The starting design was a 64-residue minibinder modelled against the diversity-generating retroelement protein Avd from Cyanophyceae. It laid its long first helix across the target's helices, with a loop and a second helix covering one flank.

Target sequence: MTSEIKRFGLGERIITGLYDLLEGLVVARYQRDKRTRLQQLNGKLDVLRYQTRLLLDFDLISHKRYQYAGQLINAIGIDLGGWIKQQRKTSLIRRQETDTLM

Starting binder: NDEEEEEDEDEEEEEERRRDNRYFRTIVLKIGSLPYFFLVELYGGNRERIIELPRLVPSILANA

The predicted pose of the binder on its target:
């Protein structure tokens, strides 16, 4: 596969993935139980990390840009992980309250 | 006493919403800062999708 075909396919997947992340975050905001959605978004972030490494491997991004993108992706992952942990605690509390009322 | 417990539960729910909103805003801002604008040069034409991404962040946060 030629370098230009790799660029078109990979770049389009990255941009689509970024829009999917934003859309998924908007949807998650309105859900009462967000844990499953946030875990799906964490998986999409891992795909983005892989695709960004492919940009480096294909010589389509400088090492400096790769490192900066990686730092931001890692920071986003820490935030998603923290948000998921918060949802686990909230879900257990809501479950116990419902069982008590029943 | 029951009145104190009810106020604490309401404050916990409000604080939970504030934490949710803080995570949401922080993550959206970081996504909008990702350095993928150079992909315009690789694509040769779909610049609007790449440039529009960081411009969407203020709109998303304003409607949150």
């Amino acid at each position: 596969m030629t370098s230009e075909i790799k660029r078109f396919g990979l770049g389009e997947r990255i941009i689509t993935g970024l829009y999917d992340l934003l859309e998924g975050l908007v949807v998650a905001r309105y859900q009462r139980d967000k844990r499953t959605r946030l875990q799906q978004l964490n998986g999409k972030l891992d795909v983005l990390r892989y695709q960004t490494r492919l940009l480096l491997d294909f010589d389509l991004i400088s090492h400096k840009r790769y490192q900066y993108a990686g730092q931001l992706i890692n920071a986003i992952g820490i935030d998603l992980g923290g948000w998921i942990k918060q949802q686990r605690k909230t879900s257990l509390i809501r479950r116990q309250e419902t069982d008590t009322l029943m | 006493n029951d009145e104190e417990e009810e106020e604490d539960e309401d404050e916990e729910e409000e604080e939970e919403r504030r934490r949710d909103n803080r995570y949401f805003r922080t993550i959206v801002l970081k996504i909008g800062s990702l350095p993928y604008f150079f992909l315009v040069e690789l694509y040769g034409g779909n610049r609007e999708r790449i440039i529009e991404l960081p411009r969407l962040v203020p709109s998303i946060l304003a409607n949150a």

All structures and outcomes here came from computational prediction, and none was confirmed by experiment.

The binder's F24, I27, I31 and L34 followed a hydrophobic strip that included the target's L22, L25, L72 and L80. Toward one end, binder D20 and K30 formed salt bridges with target K34 and D79. Each candidate was built on and compared with the reference, meaning the best design up to that point.

The I27A/I50T variant was predicted to bind the target worse. I27 had rested against target L25, D79, L80 and W83, whereas alanine reached only L25. In the second helix, threonine lost the contact I50 had made with target I15, and the pose shifted. Lost hydrophobic packing was the likely cost, though either mutation could have been responsible.

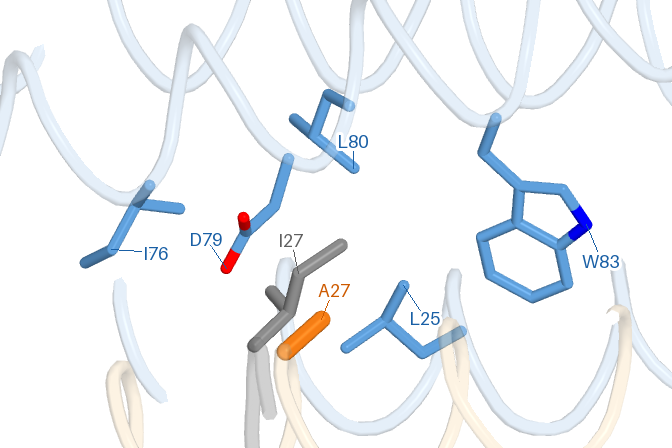
I27A beside target L25, I76, D79, L80 and W83, with the old side chain gray, the new one orange and target residues blue. The close-ups each come from a single predicted structure, whose polar contacts are dashed; a bond that most other predictions lack is treated as absent in the text.

Judged against the reference, R49F/E52H made no real difference to predicted binding. R49 had formed a salt bridge with target E12 and a backbone hydrogen bond with Y19, which the binder's E52 also grazed. Neither replacement held a steady contact, suggesting that these second-helix interactions were dispensable.

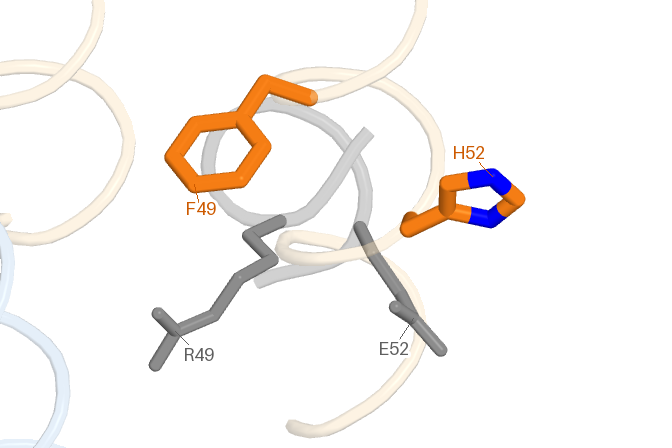
R49F/E52H, with the old binder overlaid on the new pose and no target residue near enough to draw.

For this binder, F24Q/K30V was computed to hinder binding. Glutamine kept most of F24's neighbours and hydrogen-bonded to the backbone of target L25, but lost V26. Valine touched target L72 and I76 but could not replace K30's salt bridge to D79. The missing ring and the missing charge were both plausible causes.

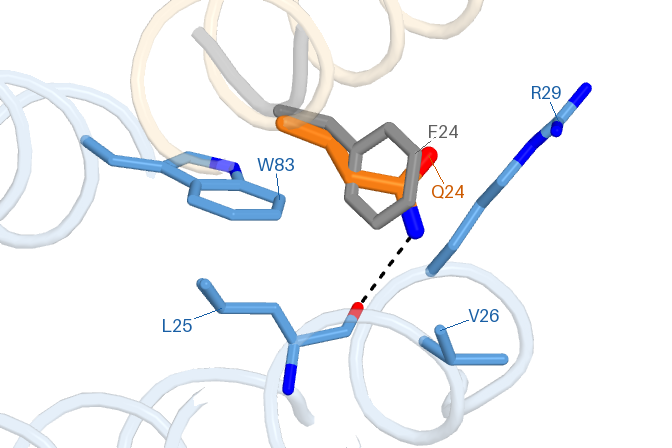
F24Q among target L25, V26, R29 and W83.

After L42G, predicted binding improved. The leucine, in the loop after the first helix, had leaned on target R7 and L60, while glycine only brushed L60. Elsewhere, binder L34 gained target A69 and I73, and F37 gained Y68, although P35 and Y36 lost contacts. Removing the side chain, or freeing the backbone, may have let the helix settle differently. This candidate became the reference.

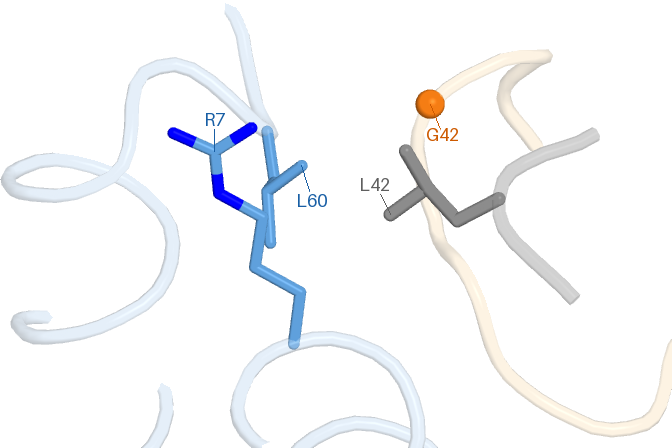
L42G near target R7 and L60.

The I27L/P35A variant was predicted to bind better. Leucine kept all of I27's partners and added target I76. Alanine sat against target L18, which proline had hardly reached. Binder I31 also picked up target L18 and L21, and T26 hydrogen-bonded to D79, while F37 and F38 shed some packing. Leucine suits a helix better than isoleucine, and replacing proline restores a backbone hydrogen-bond donor, so either could have helped. Both were carried forward with L42G.

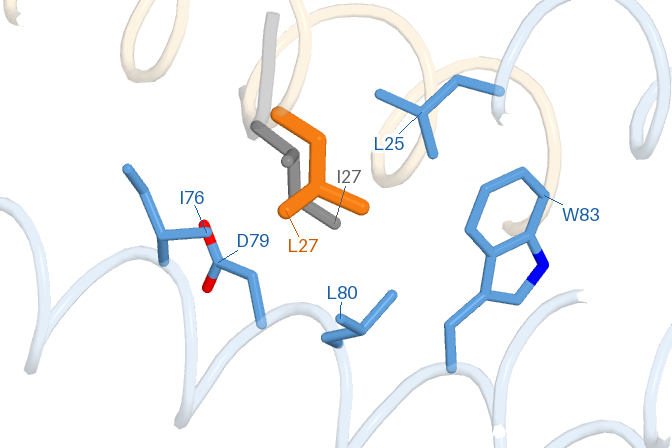
I27L among target L25, I76, D79, L80 and W83.

Relative to this new reference, S33A/N46H left modelled binding about the same. Binder position 33 skimmed target L72 with either side chain. In the loop, N46 had no steady partner and histidine only grazed target E12. Both seemed too peripheral to matter, and neither was kept.

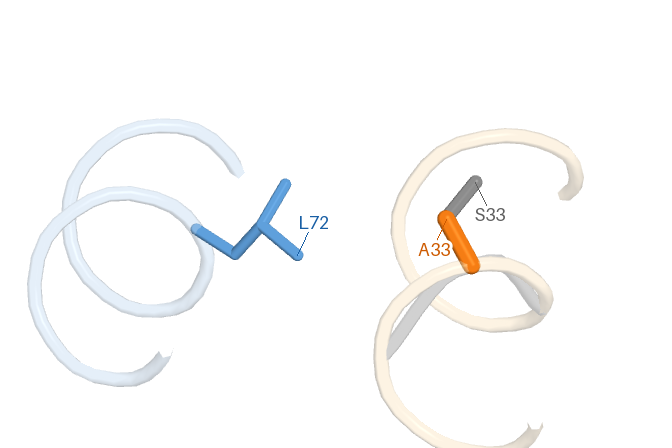
S33A next to target L72.

L53Y/N63Q was expected to hinder binding. L53 had packed against target Y19, but the larger tyrosine made only glancing contact. Glutamine at 63 stayed at the fringe, near target R29 and Y30, and binder A64 lost its packing on R29. A poorer fit at 53 was a reasonable guess, but that mutation was not tested alone.

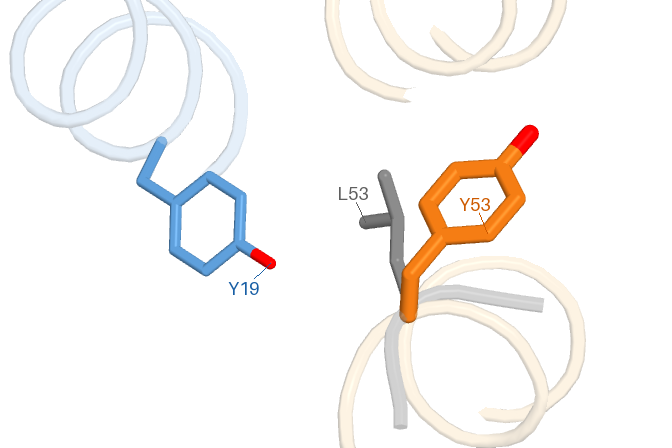
L53Y next to target Y19.

With N46H alone, predicted binding was essentially unchanged. Histidine again just reached target E12, where asparagine had made no lasting contact. The distant salt bridge between binder E16 and target R94 disappeared without evident cost.

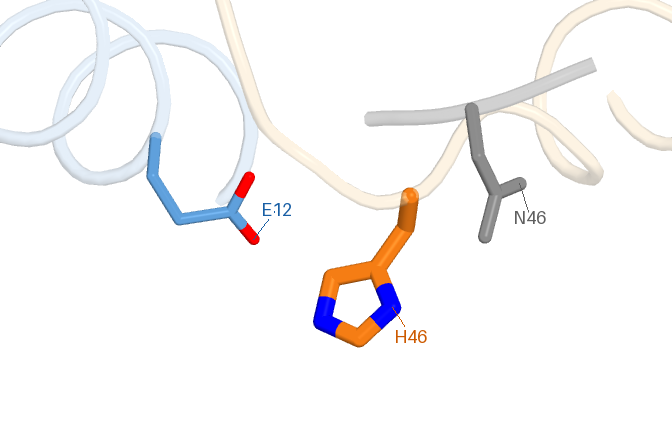
N46H near target E12.

The Y23R variant was predicted to bind about as well as the reference. Y23 had lain over target D79, G82 and W83, hydrogen-bonding to the G82 backbone. Arginine still covered G82 and W83 and bonded to Q86 instead, while binder T26 lost its bond to D79. Its long side chain apparently stood in for the ring.

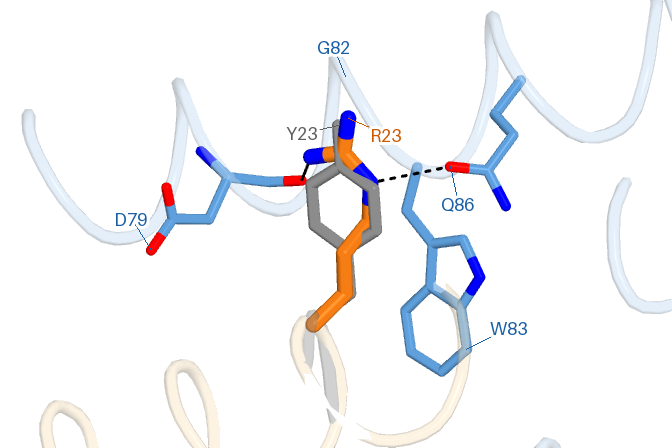
Y23R with target D79, G82, W83 and Q86.

Against the reference, E41D/L56M brought no appreciable change in computed binding. The shorter aspartate lost E41's packing on target R65 but preserved the salt bridge to it, along with the backbone hydrogen bond to R7. Methionine rested on target Y19 as L56 had. These conservative swaps seemed to retain what each site needed.

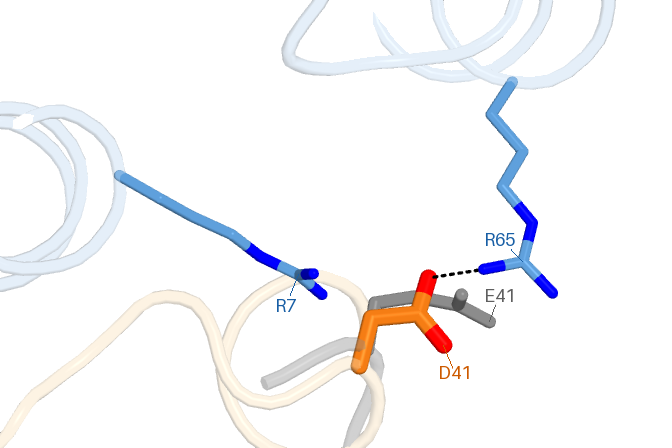
E41D with target R7 and R65.

For this binder, R19D/G42A hindered binding in the model. Aspartate still lay against target Q86, as R19 had, though with the opposite charge. G42 had grazed target R7, whereas alanine brushed F8, G11 and I15, and neighbouring binder Y43 lost its contacts with R7, L55 and the L60 backbone. This fitted a loop that preferred glycine, but the charge reversal could also have contributed.

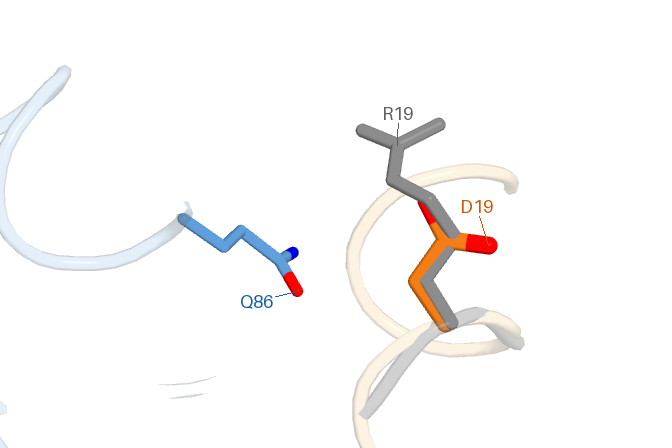
R19D next to target Q86.

Following L27F/E41G, predicted binding was reduced. Phenylalanine kept most of leucine's partners but lost target D79, as did binder T26. Glycine retained the backbone bond to target R7 but gave up E41's salt bridge and packing with R65. The ring may have been too bulky, or the loss of the acid and a helix-friendly residue may have been the problem.

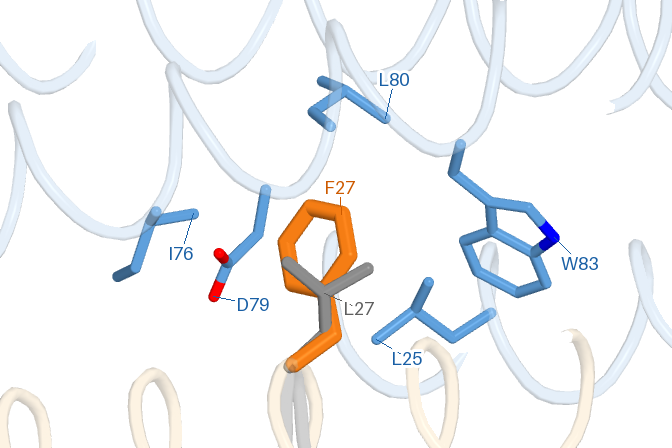
L27F among target L25, I76, D79, L80 and W83.

The F24D variant was expected to bind about as well as the reference. Aspartate gave up F24's packing on target L25, V26 and R29, stayed against W83 and formed a salt bridge with R29. Binder D20 and N21 lost their polar links to target K34 and R29, respectively. The new charge pair may have offset these losses. Evidently the ring was not essential, so its removal alone was a doubtful explanation for F24Q/K30V.

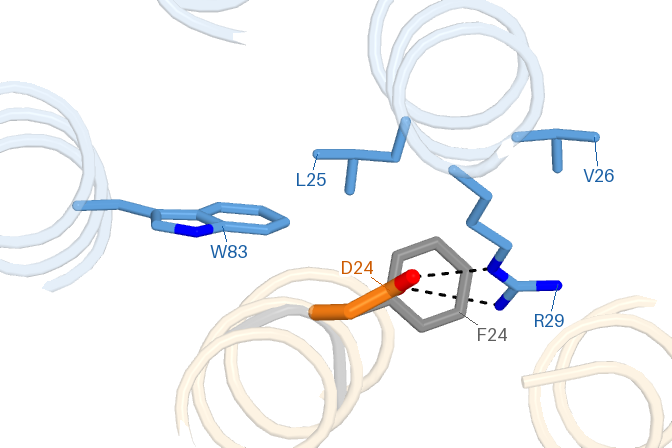
F24D with target L25, V26, R29 and W83.

Compared with the reference, Y23P diminished predicted binding. Proline touched only target W83, losing tyrosine's contacts with D79 and G82. The preceding stretch of helix also rearranged its contacts: binder E16 lost its packing on target T90, R19 lost its packing on Q86, and D20 now bonded to W83 through backbone. Since arginine had been tolerated, proline's short reach and disruption of the helix were the likely causes.

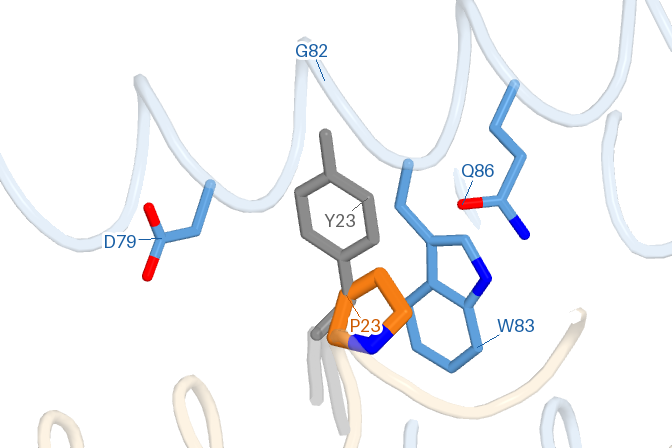
Y23P near target D79, G82, W83 and Q86.

Y43F/N63I was computed to be binding-neutral. Phenylalanine lost Y43's hydrogen bond to the backbone of target L60 but packed on that residue, as well as keeping R7, L55 and I61. Isoleucine settled against target V26 and Y30, with a backbone bond to Y30, which asparagine had scarcely touched. Either both mutations mattered little or their effects cancelled.

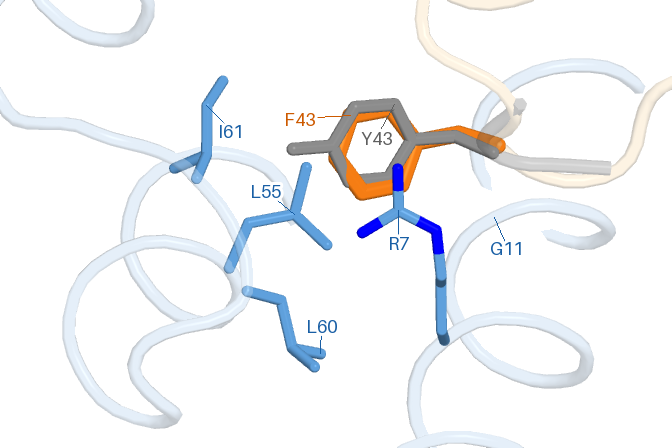
Y43F among target R7, G11, L55, L60 and I61.

After Y23F, predicted binding stayed about the same. The ring still covered target D79, G82 and W83, and only the hydrogen bond to the G82 backbone was lost. Packing therefore seemed more important here than the hydroxyl.

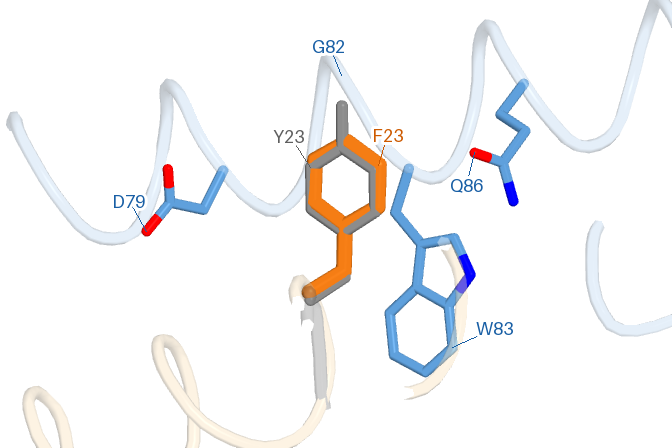
Y23F with target D79, G82, W83 and Q86.

The best design overall was I27L/P35A/L42G. It was predicted to bind far better than the starting design, and its modelled interface was a confident one.

Final binder: NDEEEEEDEDEEEEEERRRDNRYFRTLVLKIGSLAYFFLVEGYGGNRERIIELPRLVPSILANA

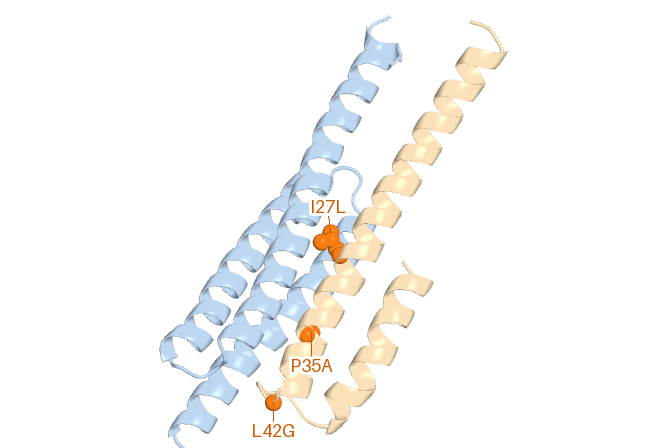
The final complex, with the target pale blue, the binder pale orange and side chains that differ from the start as orange spheres.

Taken together, the predictions favored an unbroken first helix laying hydrophobic side chains along the target's strip. Binder L27 sat among target L25, I76, L80 and W83, and I31, L34, A35 and F38 gathered around target L18. Leucine at 27 and alanine at 35 were favored as a pair, and glycine at 42 on its own. Position 23 accepted tyrosine, phenylalanine or arginine, all long enough to cover target G82 and W83. Position 24 accepted either a ring or an aspartate paired with target R29.

Around that core, the predictions leaned toward keeping K30 opposite target D79, an acid at 41 opposite R65 and leucine at 53 against Y19, although that evidence came from paired mutations. Binder positions 33, 46, 49, 52 and 56 tolerated the replacements tried. The clearest things to avoid were proline at 23 and the original leucine at 42. Alanine or phenylalanine at 27, and R19D together with G42A, also appeared only in candidates predicted to bind worse.